# Binder replacements at the interface with capsule biosynthesis phosphatase

Target, capsule biosynthesis phosphatase: MTLIAIDFDKTLTDDSGDPYKAGGETPDEEMVEFVRSLKEDLNYDIIVWTARPWSHAGHIAGLLTMWGVPYNGLKCEKGGAEVYVDDRAVNHNHPDWQSRVISLADNDNHDPNQRVLGEYEERDGRVPNDD

Starting minibinder: SWRPPNPLRVSKMSEDELKKLSINDLKYVIRFANKYMKLAEILIKMAKKTLKETDDEDDKEDSEALIKQLKVFYDNLDKTYDTAKEVLEEKEAQ

Predicted starting complex, target first:
């Protein structure tokens, strides 16, 4: 089962709210609907994670519930950084970000073809294969 | 066929939008609204406990904001629930 980590601030929240005022968080509706699709339609596991302290966990869970974000877990104190360099990361502000998420998740979900010795084993024009 | 929106949008559905739904979709909206009203009640209770017990000023502010938002959310779902039930009863009587 593939696990997708979704950031909270500026990912599930949009920039139109006041991020420094309690109760100022507003949902990024495109991201919320995408996460619903990931979990409900594509059956991926979802963890919401955030640099916010664990003391905020109840507040975040309340917002996620009201917004209808489906998730399997919440991780606070993920370790904030100014920059993340990672081959598994997708910046949702880039074009085609949704297809990038699916492409990365599909690779993790892809069961490599099992080599099954059977009646369909035929020699092709390639020499030699891989043992 | 119609797919239910997220609970925040369900809480804002008008009578006209509800009247466009099938009997089965109305039954789903009623159950969905009831589920999230129960969750909102639990979350309000938890936030009130945090407000009473914490010394952390950020937790107090977050809890107060959450309680306010959850109360509005609950009240809006209650209106959707009642309206959807009335619309369903009218459709079933036809």
């Amino acid at each position: 089962m593939t696990l997708i980590a979704i950031d909270f601030d500026k990912t599930l929240t949009d920039d139109s709210g006041d991020p420094y005022k309690a109760g100022g968080e507003t949902p990024d509706e495109e991201m919320v609907e995408f996460v619903r699709s990931l979990k409900e339609d594509l059956n991926y596991d979802i963890i919401v994670w955030t640099a916010r302290p664990w003391s905020h966990a109840g507040h975040i869970a309340g917002l996620l519930t009201m917004w209808g974000v489906p998730y399997n877990g919440l991780k606070c104190e993920k370790g904030g950084a100014e920059v993340y360099v990672d081959d598994r990361a997708v910046n949702h502000n880039h074009p085609d970000w949704q297809s990038r998420v699916i492409s990365l998740a599909d690779n993790d979900n892809h069961d490599p073809n099992q080599r099954v010795l059977g009646e369909y084993e035929e020699r092709d024009g390639r020499v030699p294969n891989d043992d | 066929s119609w797919r239910p929106p997220n609970p925040l949008r369900v809480s804002k559905m008008s009578e006209d939008e509800l009247k466009k739904l099938s009997i089965n979709d109305l039954k789903y909206v009623i159950r969905f609204a009831n589920k999230y009203m129960k969750l909102a009640e639990i979350l309000i209770k938890m936030a009130k406990k945090t407000l009473k017990e914490t010394d952390d000023e950020d937790d107090k502010e977050d809890s107060e904001a959450l309680i306010k938002q959850l109360k509005v959310f609950y009240d809006n779902l209650d209106k959707t629930y009642d309206t959807a039930k009335e619309v369903l009863e009218e459709k079933e009587a036809q």

All structures and binding outcomes described here came from computation, not from experiment.

## Contacts around target M66 and R36

In round 1, the binder replacement Q69->S yielded a design predicted to grip the target less firmly than the start, which remained the running best. Q69, in helix 4, had rested against target M66, whereas the variant could not be placed reliably. Serine may have been too small to cover the methionine.

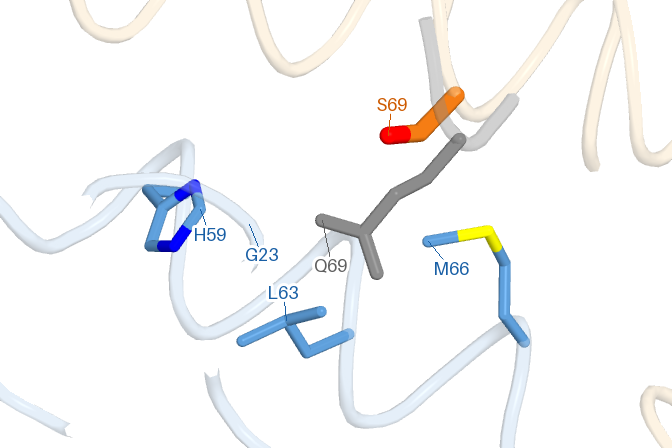
Q69->S beside target G23, H59, L63 and M66, with the old side chain gray, the new one orange and target residues blue. The close-ups each come from a single predicted structure, whose polar contacts are dashed; the description keeps to bonds found in a majority of the models.

In round 2, according to the model, P7->Q likely diminished binding, and it was dropped. P7, in helix 1, had lain against target W67 and G68. No dependable arrangement emerged with glutamine, suggesting that this patch suited a rigid, nonpolar ring better than a flexible, polar chain.

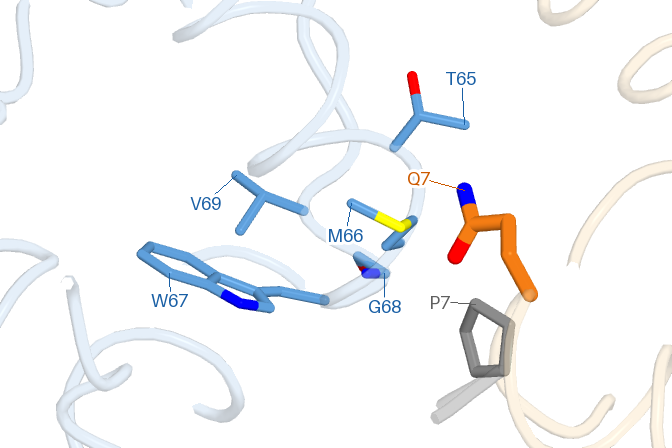
P7->Q beside target T65, M66, W67 and G68.

In round 3, L8->Y left the binder's predicted binding potency about the same, and the running best stood. L8, in helix 1, had formed a backbone-to-backbone hydrogen bond with target M66, which tyrosine could in principle also make. The variant's placement was too uncertain to show what the ring did.

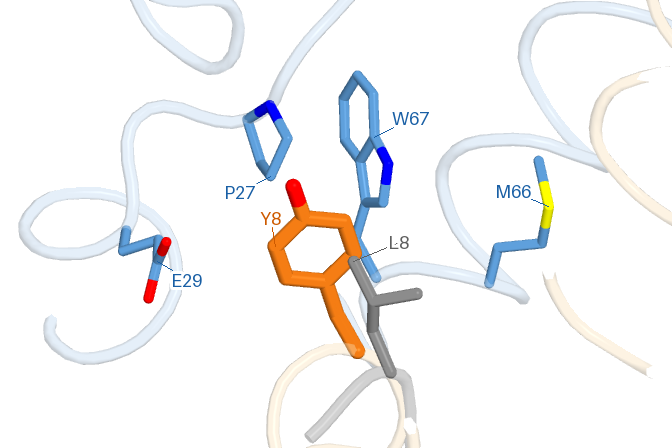
L8->Y beside target P27, E29, M66 and W67.

In round 4, P4->S made predicted binding weaker and was discarded. The backbone of P4, in the N-terminal loop, had hydrogen-bonded to target R36, while the variant had no clear binding mode. Proline restricts backbone motion and may have held the loop in shape for that bond.

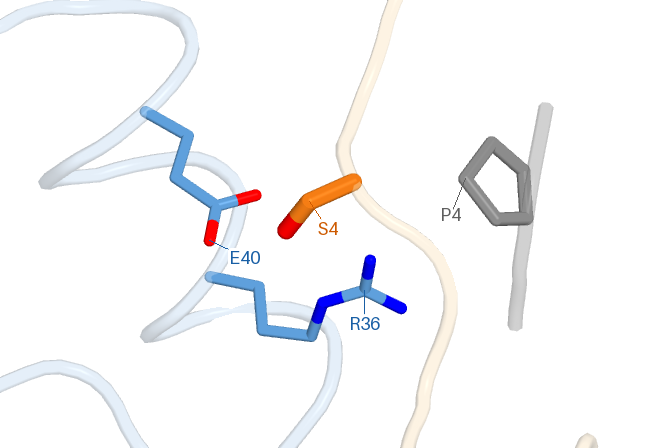
P4->S laid onto the earlier design's pose, beside target R36 and E40.

In round 5, L66->A yielded a binder expected to hold the target less firmly than the running best, so leucine stayed. Binder L66, in helix 4, had covered target G62, and the variant's position was unresolved. Glycine leaves a hollow on a helix surface, which alanine was probably too short to fill.

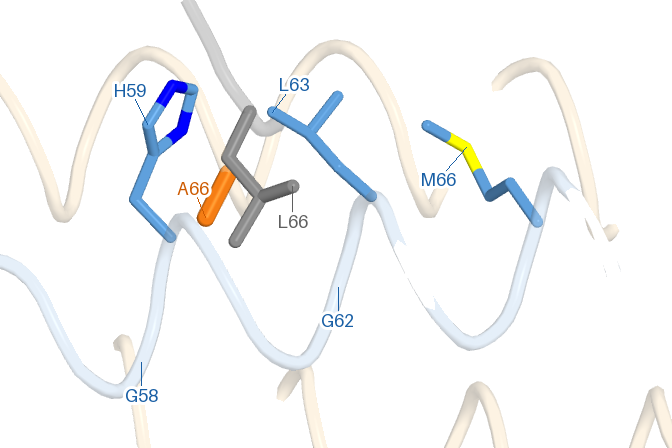
L66->A beside target G58, H59, G62, L63 and M66.

In round 6, the model indicated that L70->I likely reduced binding, and it was set aside. L70, in helix 4, had touched target M66, but no trustworthy complex emerged with isoleucine. As the two residues are alike in size and hydrophobicity, isoleucine's branching next to the backbone was a plausible cause.

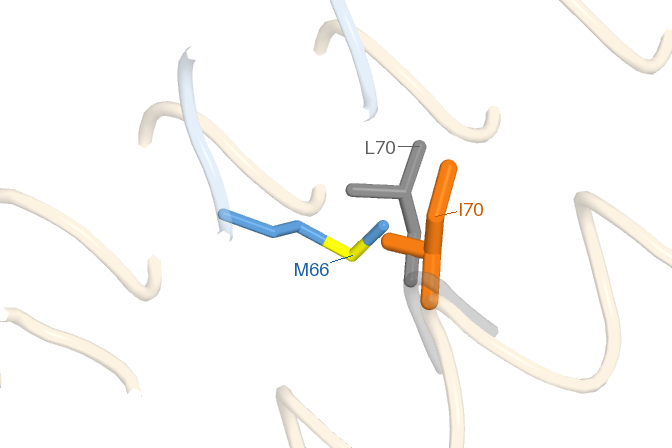
L70->I beside target M66.

## Helix 4 at target H59 and G23

In round 7, D62->N rendered the binder more potent in predicted binding and gave a new running best. Binder D62 had leaned on target H59; N62 kept that contact and added a backbone hydrogen bond to it. Elsewhere, binder N6 gained contact with target R36, and binder D59 lost its hydrogen bond to target S55. Asparagine has nearly the shape of aspartate, so removing the charge or adding a hydrogen-bond donor probably helped.

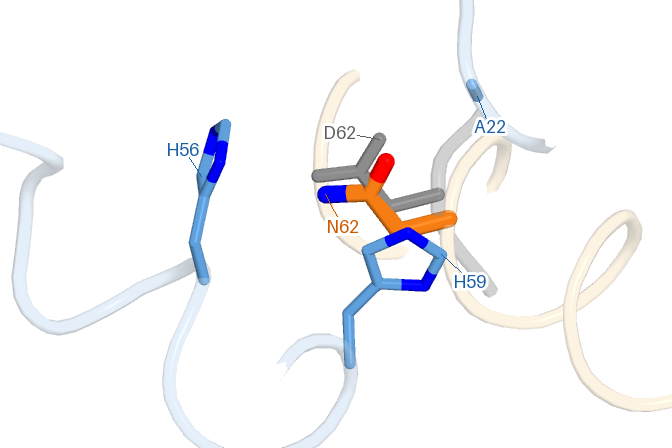
D62->N beside target A22, H56 and H59.

In round 8, Q69->V made no appreciable difference to computed binding and was not adopted. Glutamine had contacted target M66, whereas valine sat against target G23. Binder L8 and N62 gained packing with target W67 and H56, respectively, and binder D58 hydrogen-bonded to target S55. These gains may have offset the lost methionine contact.

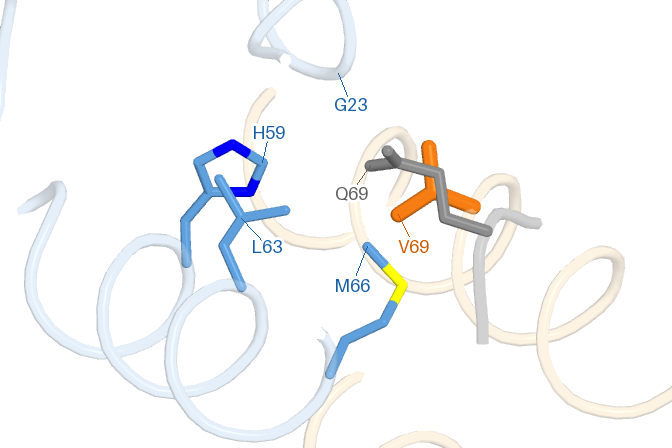
Q69->V beside target G23, H59, L63 and M66.

In round 9, Q69->Y yielded a binder with a looser modelled grip than the running best, and glutamine was retained. Its contact with target M66 gave way to an uncertain arrangement. Taken with serine and valine, the result suggested a space suited to a medium-sized side chain and too tight for an aromatic ring.

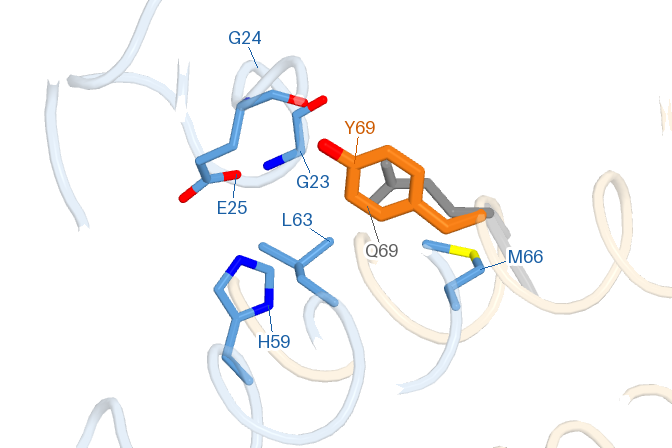
Q69->Y laid onto the earlier design's pose, beside target G23, E25, H59, L63 and M66.

## The binder's N-terminal segment

In round 10, by the model's account, L8->Y likely enhanced binding, and it joined N62 in the running best. Y8 preserved leucine's contact with target P27 and its backbone bond to target M66, while the larger ring also reached target E29 and W67. Binder D58 engaged target S55 and binder N62 met target H56, although binder L43 left target G62. The same replacement had been neutral in round 3, so its benefit appeared to depend on N62, perhaps through a better-seated binder.

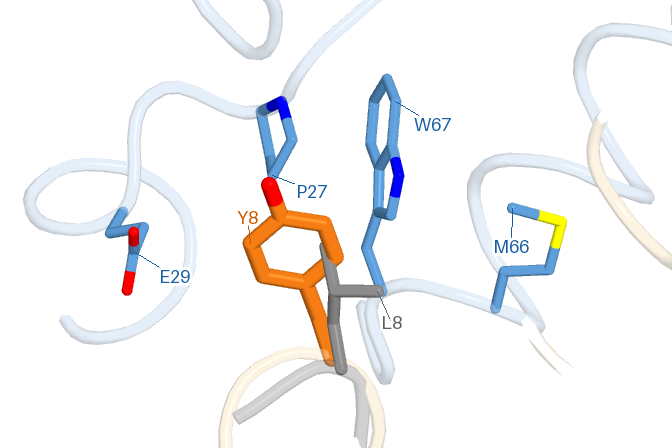
L8->Y beside target P27, E29, M66 and W67.

In round 11, N6->E rendered the binder far less potent in predicted binding and was rejected. Loop residue N6 had hydrogen-bonded to target E33 and nestled against target V32 and R36. The variant could not be positioned with confidence, possibly because target E33 and nearby E29 repelled the added negative charge.

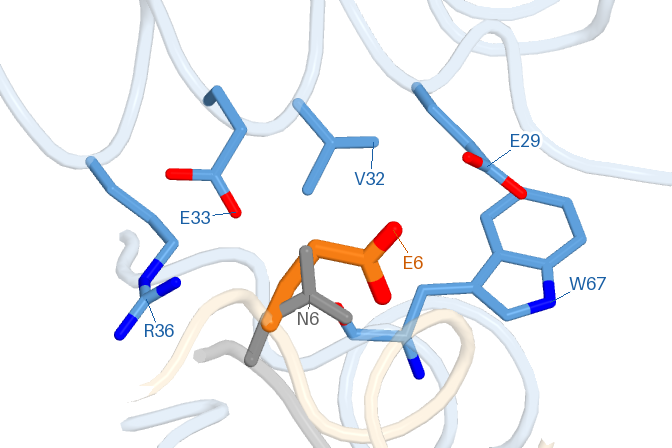
N6->E beside target E29, V32, E33 and R36.

## The margins and middle of the interface

In round 12, D59->E made predicted binding much stronger and was carried forward. At this helix 4 position, both aspartate and glutamate only grazed target S55, although binder N62 gained a hydrogen bond to target H56. Glutamate favors helices more than aspartate does and may have steadied this segment, but the contacts alone did not explain so large a gain.

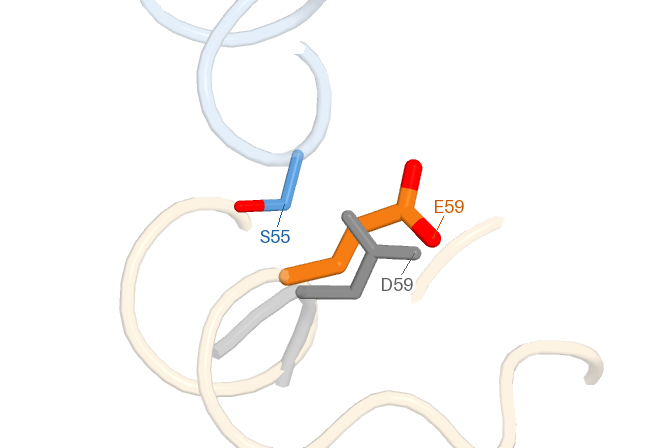
D59->E beside target S55.

In round 13, L70->G yielded a binder predicted to grip about as firmly as the running best, which was kept. Glycine scarcely reached target M66, where leucine had packed. Binder Q69 also lost contact with M66 and binder L39 with target T65, while binder L43 regained target G62. Leucine's bulk thus seemed dispensable here, consistent with isoleucine's shape having been the difficulty in the earlier design.

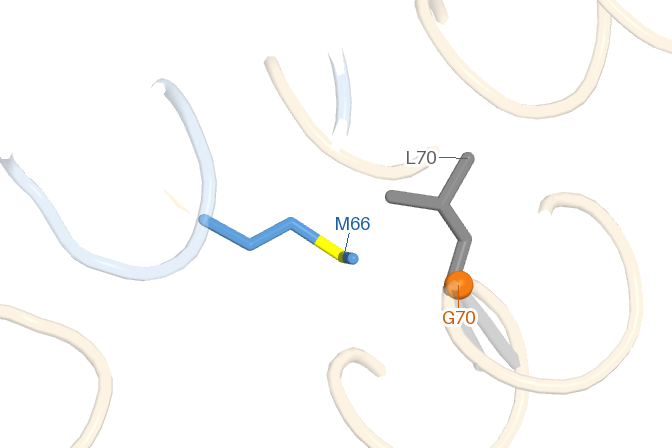
L70->G beside target M66.

In round 14, the model suggested that E41->V likely diminished binding, and it was not kept. Neither residue at this helix 3 position touched the target consistently, so the contacts offered no explanation. Valine's lower preference for helices may have affected the binder's own fold.

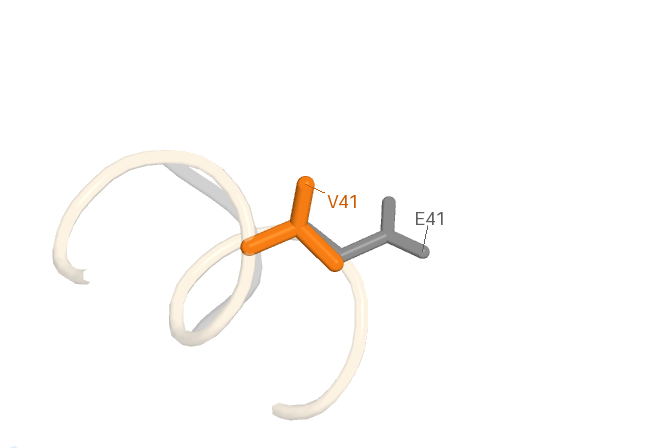
E41->V, with no target residue close enough to be drawn.

In round 15, P5->Y left the binder far less potent in computed binding, so proline stayed. Loop residue P5 had only brushed target R36, and tyrosine made no lasting target contact. Neighboring binder N6, however, lost both its hydrogen bond to target E33 and its packing against R36. P5 probably served to shape the loop that presented N6.

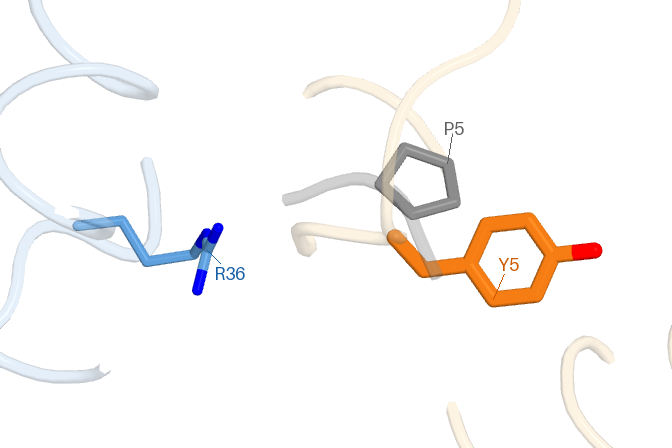
P5->Y beside target R36.

In round 16, Q69->K made modelled binding weaker and was dropped. In the running best, Q69 lay against target G23 and M66 and hydrogen-bonded to target E25, H59 and the G23 backbone. Lysine kept that packing, added target L63 and bonded to the backbones of G23 and E25, but not to H59. Binder N62 lost packing with target H56 and exchanged its H59 hydrogen bond for a backbone one, while binder R3 gained a salt bridge to target E33. Disruption around the histidines may have outweighed the added contacts.

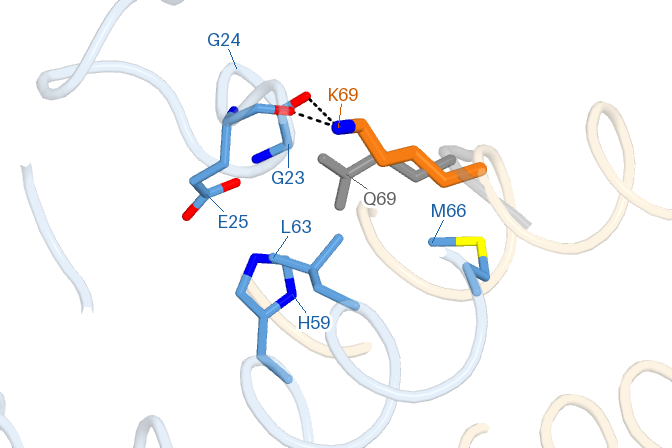
Q69->K beside target G23, E25, H59, L63 and M66.

In round 17, N62->D yielded a binder expected to grip far less firmly than the running best, and asparagine was retained. Aspartate still touched target H56 and H59 and hydrogen-bonded to H56, but the bond to H59 disappeared. Together with round 7, this pointed to a preference for a neutral amide, which can donate as well as accept hydrogen bonds.

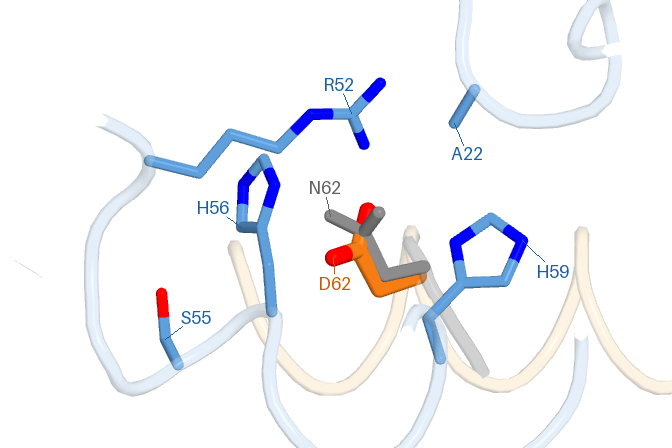
N62->D beside target A22, R52, S55, H56 and H59.

## The interface as a whole

The best design overall carried L8->Y + D59->E + D62->N. It had a confidently modelled interface and was predicted to bind far better than the start.

Its sequence was: SWRPPNPYRVSKMSEDELKKLSINDLKYVIRFANKYMKLAEILIKMAKKTLKETDDEDEKENSEALIKQLKVFYDNLDKTYDTAKEVLEEKEAQ

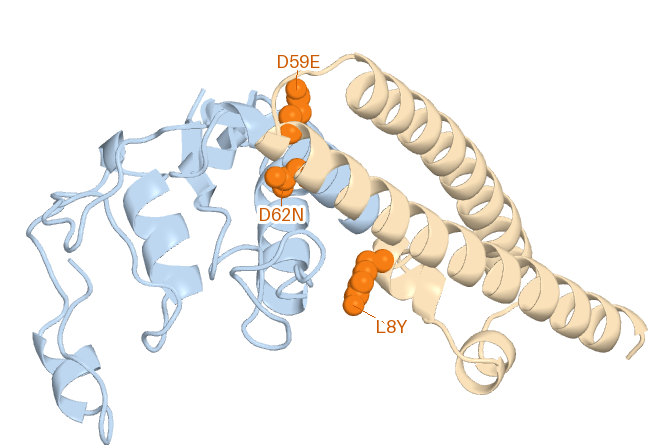
The final complex, with the target pale blue, the binder pale orange and side chains that differ from the start as orange spheres.

Near the binder's N-terminus, the predictions favored prolines at 4 and 5, asparagine at 6 facing target E33 and R36, and proline at 7 against target W67 and G68. With N62 present, they preferred tyrosine at 8, spanning target P27, E29 and W67. Binder R3 formed salt bridges with target E40 and D41, and binder L39, L43 and F73 covered target T65 and M66, although these positions were not varied.

Along helix 4, the predictions favored glutamate at 59, asparagine at 62 against target H56 and H59, and leucine at 66 over target G62. Position 69 suited glutamine, with valine comparable in an earlier design, and position 70 tolerated glycine in place of leucine. The changes to avoid were a negative charge at 6 or 62, loss of the N-terminal prolines, alanine at 66, serine, tyrosine or lysine at 69, and branching next to the backbone at 41 or 70.